# Antibody substitutions against a fungal A/B barrel protein

The target is a stress-response A/B barrel domain-containing protein from Helotiales.

Target sequence: MTTEITRVTMIKIPEQYLDIALKGFETFTKNQKKDGEPYILSMAAGLAQGHVKEQGYTFVTKSVFKSKDDMEYYEKKCEGHLEYKKFLKENASVEGLMTCYFTSGVSWEIS

Starting antibody Fv, with VH and VL each numbered sequentially: VH: QVQLVQSGAEVKKPGASVKVSCKAFGYNFIFSIIHWVRQAPGQGLEWVGWIYGGDGLTNYAQKFQGRVTMTRDTSISTAYMELSRLRSDDTAVYYCARPWGERRSLAIWGQGTMVTVSS VL: DIQMTQSPSSVSASVGDRVTIACRASESIEDFLNWYQQRPGKAPQLLIYAASKLASGVPSRFSGSGSGTDFTLTINSLQPEDFATYYCQQVHTTPWTFGGGTKLEIK

This is the structural model for those sequences.
């Protein structure tokens, strides 16, 4: 039985910095490690569309963890993640963000 | 200790090219953007452009488009700026600098490289 | 490009004086303004970021204010090491542009 955690962050980043925000995230995907090994089950980032963009959220990330301990490591200790947050503060304008996560709930896949 | 160390002074003739290096110490080069800023003798500061250490993406001020090329070598944590078709008004100290922390503030500067263009 | 206009271009003052330096942007840059100090023969050093926030290690006699288009740098109780040239820089929109500088000279 897995208790996967899906974490989603939506970020207000001005249009001119979206390309470098994506490239920084790509660098991060190649440098996410815990005890020397990759630990994040899946990672994605993209340019936000729809209602949240009308509210100024232009950039979205998604990360999936096998446990709450791994998500807490991500938030507090993961060097790749800490470097990415620093990168965004240095080179983009982060005008706001909202983050949520959820544990396993209802899922369905087309077969 | 975080620092940027630049190559030495250059003297060039008009029409030549110059390539200035900027070696990074004390941080992870691939997560940073290096900016280039120049200052003609007795004059103010002028932004030339930046290069991303991760994949080499560049952004140049329009004034330099077509004459400047920025590159990097991640294996030695070094950024380069090459300026071609030099003119006497390109005589300047060329600095590399990077943000540190927040708000796109250039907190870490190299020592500068004097480039003199004369006949 | 966003043009940055500094005034005055130079100022003479004595140790202990209070000095203000102005910087005006050609269009709104919100609070995306930095101030730098440059001593002769040296690279610039960051003083102020986000219009009003002191960089690490900068003495509290330095302060910045403003938003939008009009900004000031204030130096309270000038010290001998403060005689230098000061630059503002907008970092709202590329190309990032600098003001023309203000040279602070001893009277």

Every structure here, and every gain, loss or tie, is a computational estimate rather than a measurement.

1. What does VH F31N do to the starting design, our first reference? Computed binding drops sharply. The phenylalanine lies against target T27, F28, N31 and E83, whereas the variant cannot be placed on the target with confidence. A small polar amide probably cannot cover the broad patch that the ring does.

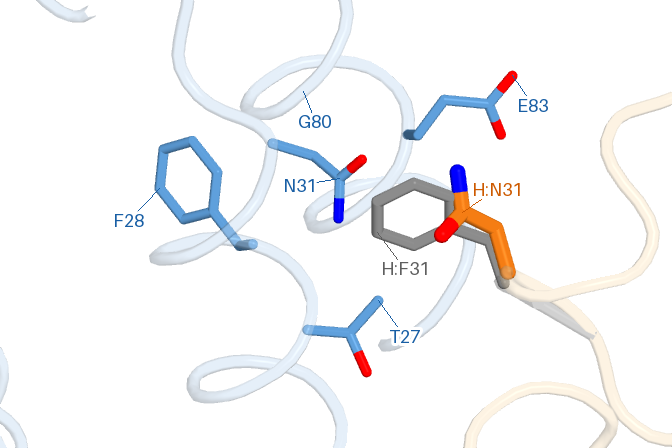
VH F31N near target T27, F28, N31 and E83, with the old side chain gray, the new one orange and the target blue. The close-ups each come from a single predicted structure, whose polar contacts are dashed; the text follows the consensus of the predictions, so the two can differ.

2. How does VH G54L fare? It is expected to hurt considerably. The glycine only grazes target T27, and leucine yields no reliable binding geometry. This part of CDR-H2 may lack room for a side chain, or need a backbone shape that favors glycine.

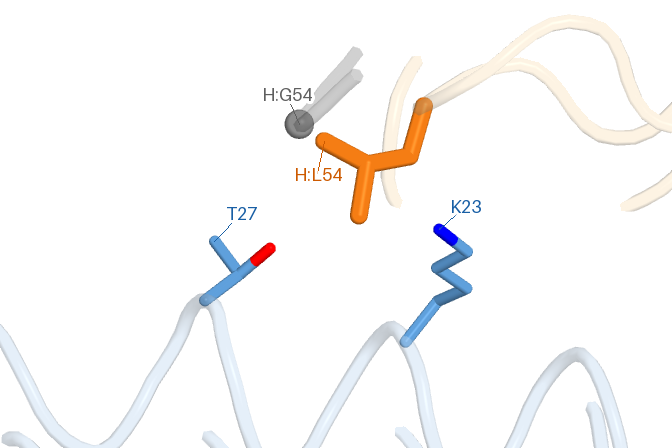
VH G54L beside target K23 and T27.

3. What about VH L57S, in the same loop? The predicted effect is strongly positive, and this variant becomes the reference. Leucine only brushes target I20 and K23, while serine settles against K23. Shedding a poorly used hydrophobic group may let the loop fit more closely.

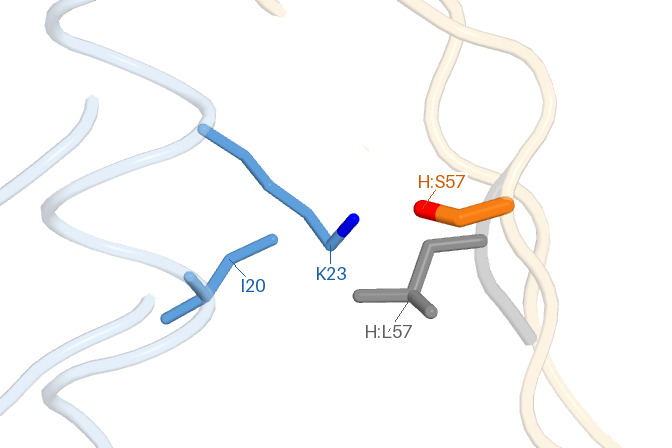
VH L57S with target I20 and K23.

4. What happens when that serine becomes aspartate, in VH S57D? Computed binding falls steeply, so serine stays. Its contact with target K23 gives way to an uncertain complex. An acid beside a lysine looks attractive, but target D19 is also nearby and might repel it.

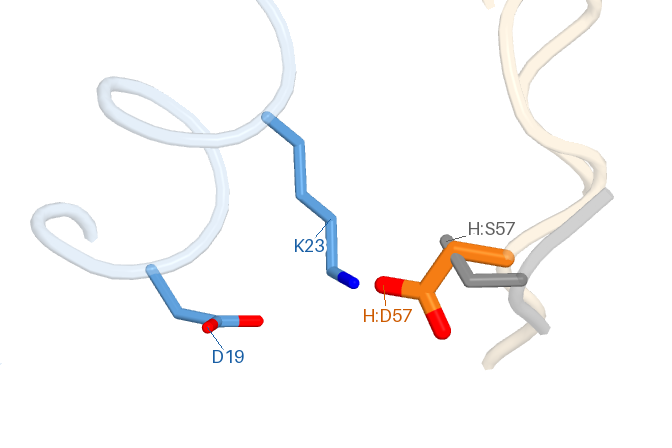
VH S57D near target D19 and K23.

5. How do VH I30Q and P99K perform together? They are expected to reduce affinity greatly. In the reference, the isoleucine rests on target T27 and the proline on target E90; the variant has no dependable placement. Lost hydrophobic contact or a looser CDR-H3 could be responsible, and this round cannot separate them.

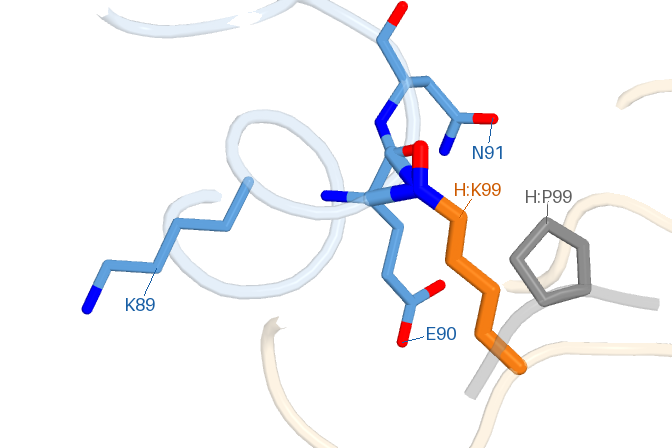
VH P99K with target K89, E90 and N91.

6. What comes of pairing VH N28P with G54A? The predicted effect is strongly negative. The original residues only skim target E83 and T27, respectively, and the new contacts are unresolved. Both substitutions restrict the backbone, so altered loop shape is a plausible cause.

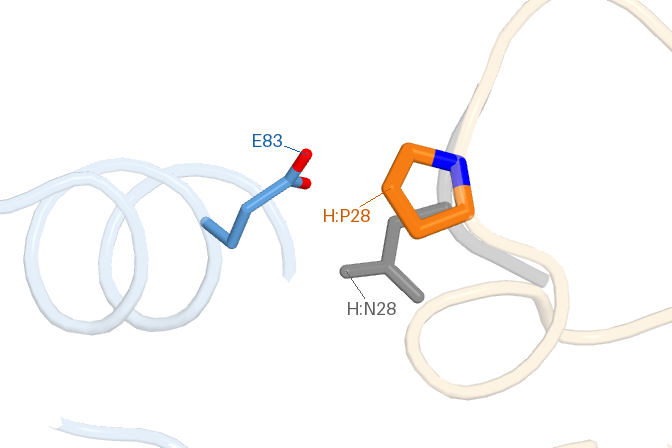
VH N28P beside target E83.

7. Does VH Y52Q change the picture? Computed binding goes far down. In the starting complex, the tyrosine meets target I20, K23 and F87 and hydrogen-bonds to T27. Glutamine gives no convincing complex despite its ability to hydrogen-bond, suggesting that the ring's size and shape matter.

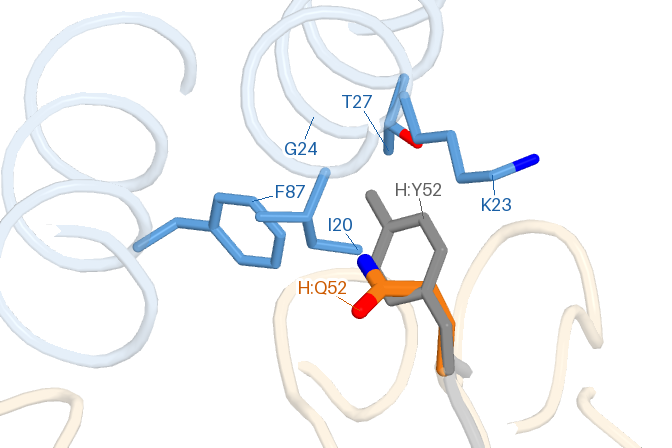
VH Y52Q among target I20, K23, G24, T27 and F87.

8. What is the effect of VH I33D with R103N? The pair is expected to hurt badly. The isoleucine nestles among target I20, F87 and N91, while the arginine lightly touches K89, E90 and S93. The variant's position is unclear, but burying a charge in that largely hydrophobic patch seems the likelier problem.

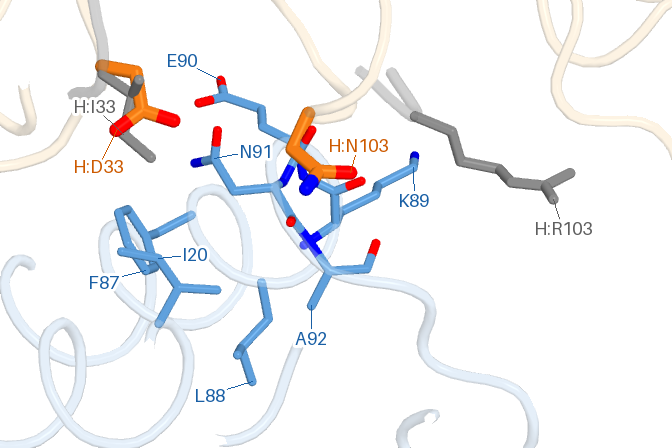
VH I33D and R103N near target I20, F87, K89, E90 and N91.

9. How does VH F31E do alongside R103L? Predicted affinity is much lower. The ring covering the target's T27 and F28 patch is gone, as is the arginine skirting K89, and no trustworthy arrangement emerges. This agrees with round 1, although R103L may contribute.

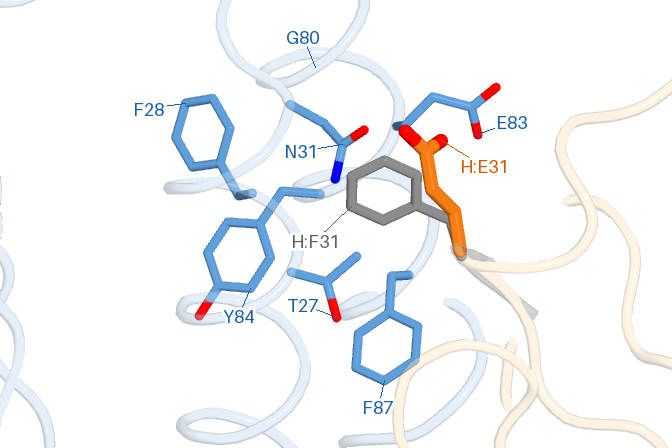
VH F31E with target T27, F28, N31, E83, Y84 and F87.

10. And VH F31Q combined with Y52D? The computed loss is large. Both aromatic rings next to target T27 become polar groups, leaving the antibody without a well-defined placement. Each position has already proved sensitive alone, so either or both could account for it.

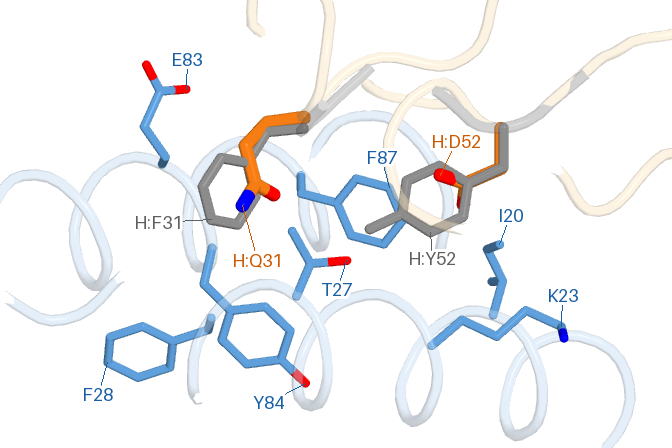
VH F31Q and Y52D near target I20, K23, T27, F28, E83 and F87.

11. Where do VH I30L and E102Y lead? They are expected to weaken binding substantially. The isoleucine contacts target T27, and the glutamate sits at the edge of K89 and E90. With no credible structure for the variant complex, these modest contacts do not explain the drop.

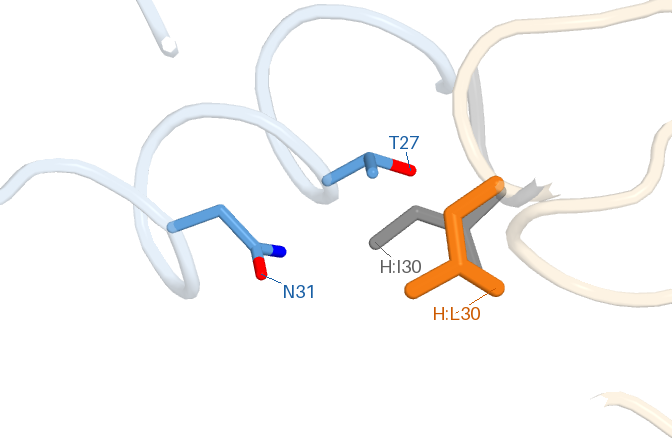
VH I30L beside target T27 and N31.

12. What does VH P99R do on its own? Its predicted effect is heavily negative. Proline lies against target E90, where arginine could in principle form a salt bridge, yet no clear binding mode appears. Together with the lysine in round 5, this suggests that proline's compact, rigid ring matters more than an added charge.

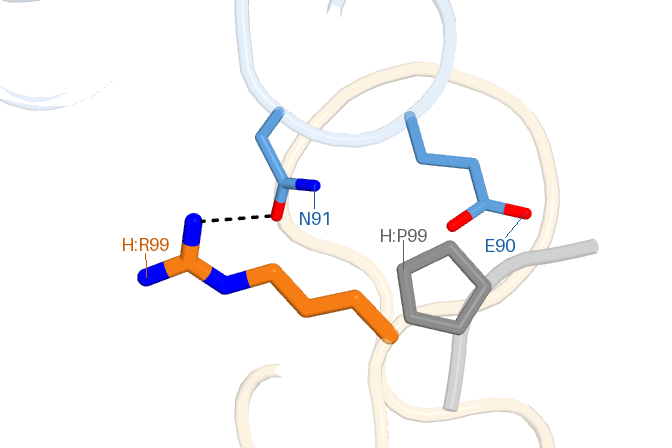
VH P99R with target E90 and N91.

13. What if each chain takes a lysine, through VH S105K and VL E30K? Computed binding goes up, and both join the reference. Neither position contacts the target consistently before or after, though VL W96 gains a hydrogen bond to target Y17. VL E30 lies near target E95 in the starting design, so reduced repulsion is possible, but neither substitution can be credited alone.

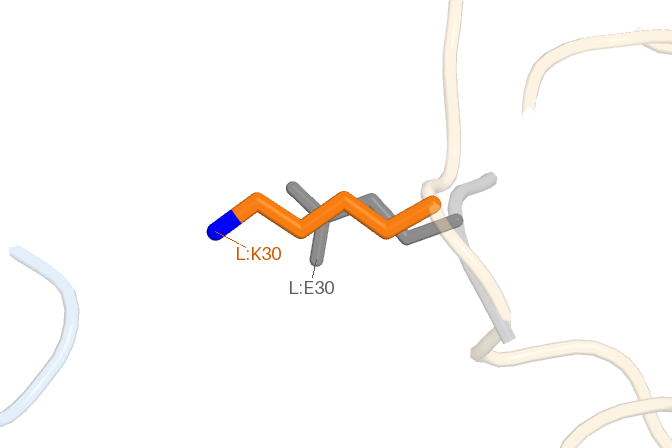
VL E30K, with no target residue close enough to draw.

14. Does trimming a side chain with VH I30V matter? Predicted binding is about the same, and the reference keeps isoleucine. Valine preserves the contact with target T27. Both side chains are hydrophobic and branch next to the backbone, so the extra carbon appears dispensable.

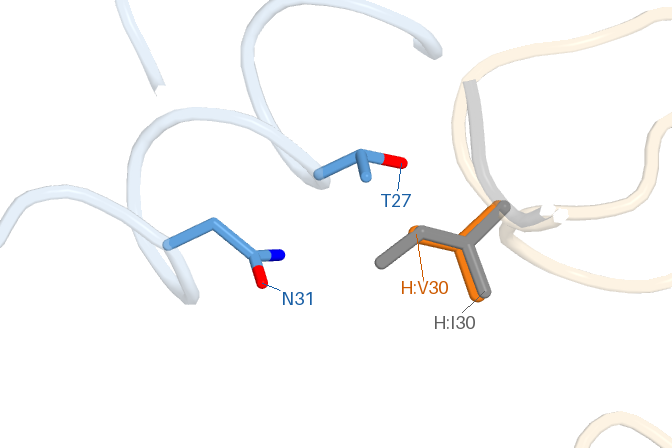
VH I30V near target T27 and N31.

15. How does CDR-H3 respond to VH R104P? The substitution is expected to enhance affinity and is carried forward. Proline keeps arginine's packing with target Y17 and N91 and adds S93, but cannot donate a backbone hydrogen bond, and the one with E90 disappears. Elsewhere, VH N28 meets target E83, VH R103 hydrogen-bonds to S93, and VL F32 packs against Y17, while VL H92 and W96 lose their hydrogen bonds to Y17. Closer packing and a stiffer loop may outweigh those losses.

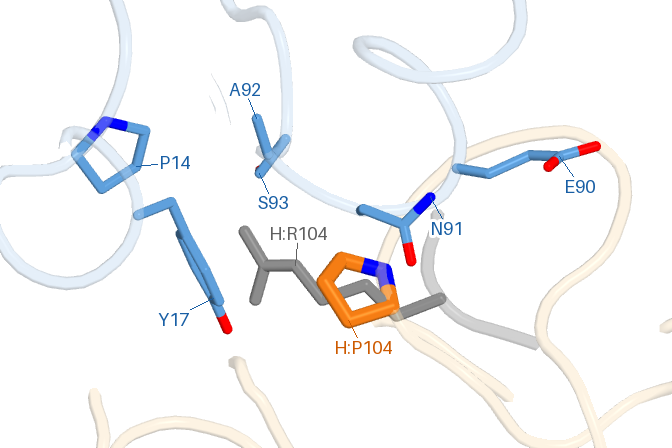
VH R104P among target P14, Y17, E90, N91 and S93.

16. What follows from VH Y52H plus E102Y? Computed binding declines sharply. Histidine still touches target F87 and T27, but loses tyrosine's K23 contact and its hydrogen bond to T27. VH Y102, like the glutamate, stays peripheral near target K89. In CDR-H1, VH N28, I30 and F31 lose contact with target E83, T27 and F28, respectively. Both positions feature in earlier losses, so the cause may be shared.

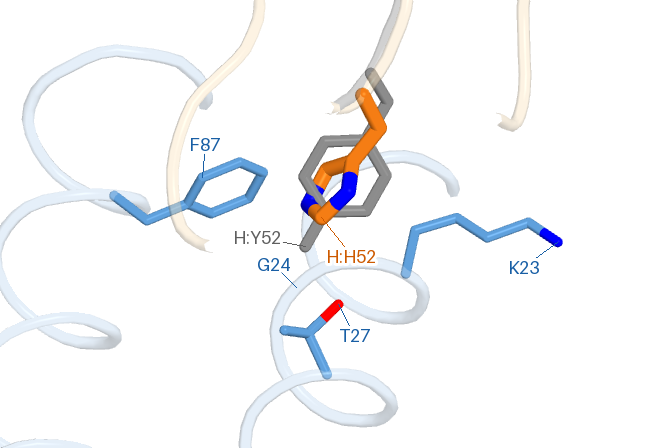
VH Y52H with target K23, G24, T27 and F87.

17. What difference does VH G101L make? The predicted effect is neutral, so glycine remains. Glycine hardly reaches target K89 and E90, whereas the variant gains a backbone hydrogen bond to E90. Target K86 loses both its packing with VH W100 and its closeness to the like-charged VH R98, so gains and losses may cancel.

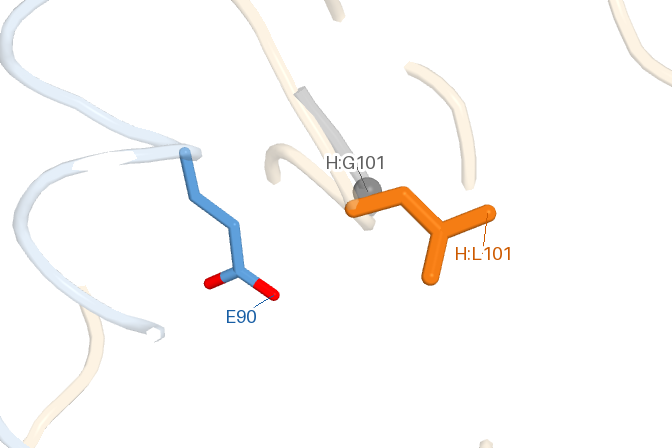
VH G101L beside target E90.

18. How do VH G54T and G101N compare with the two glycines? They are expected to reduce affinity markedly. Both replace glancing contacts with closer ones: threonine packs against and hydrogen-bonds to target T27, and asparagine makes backbone hydrogen bonds with E90. However, the same CDR-H1 contacts vanish as in round 16, suggesting that local gains come at the expense of the overall fit.

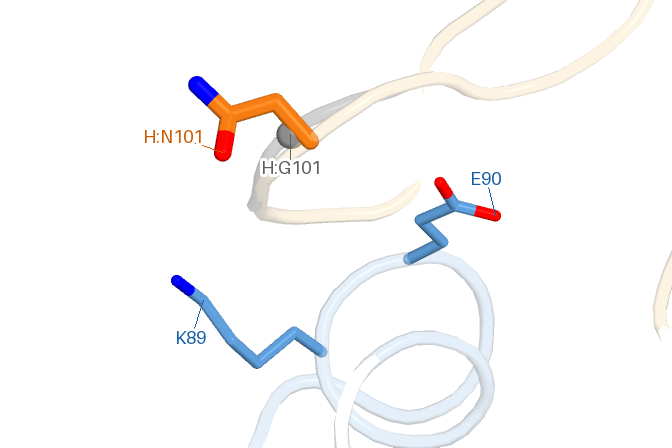
VH G101N near target K89 and E90.

The best design in the series is the round 15 variant, which carries VH L57S, R104P and S105K with VL E30K. Its predicted binding is far better than that of the start.

Final sequence: VH: QVQLVQSGAEVKKPGASVKVSCKAFGYNFIFSIIHWVRQAPGQGLEWVGWIYGGDGSTNYAQKFQGRVTMTRDTSISTAYMELSRLRSDDTAVYYCARPWGERPKLAIWGQGTMVTVSS VL: DIQMTQSPSSVSASVGDRVTIACRASESIKDFLNWYQQRPGKAPQLLIYAASKLASGVPSRFSGSGSGTDFTLTINSLQPEDFATYYCQQVHTTPWTFGGGTKLEIK

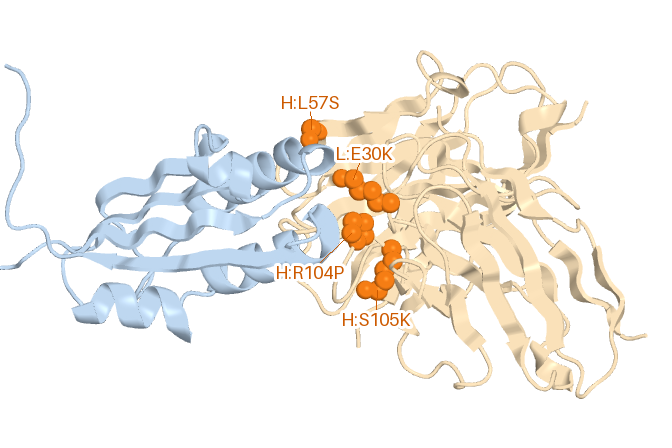
The final complex, with the target pale blue, the binder pale orange and side chains that differ from the start as orange spheres.

For this target, the predictions favor aromatic and hydrophobic side chains laid across its helices. VH F31 covers target T27, F28, N31, E83 and Y84, while VH Y52 supplies a ring for K23 and F87 and a hydrogen bond for T27. VH I33 and W50 meet target I20, and VH position 30 accepts isoleucine or valine. Around target E90, the preferred design keeps a salt bridge from VH R98 and packing from VH P99, with VH P104 and VL F32 covering Y17 and S93.

At the margins, the predictions favor a small, neutral serine at VH 57, glycine at VH 54, and the lysines at VH 105 and VL 30 taken together. They argue against polar replacements for the central rings, and against adding a charge simply because an opposite one lies nearby. New hydrogen bonds appear to be a poor trade when they come with lost CDR-H1 packing.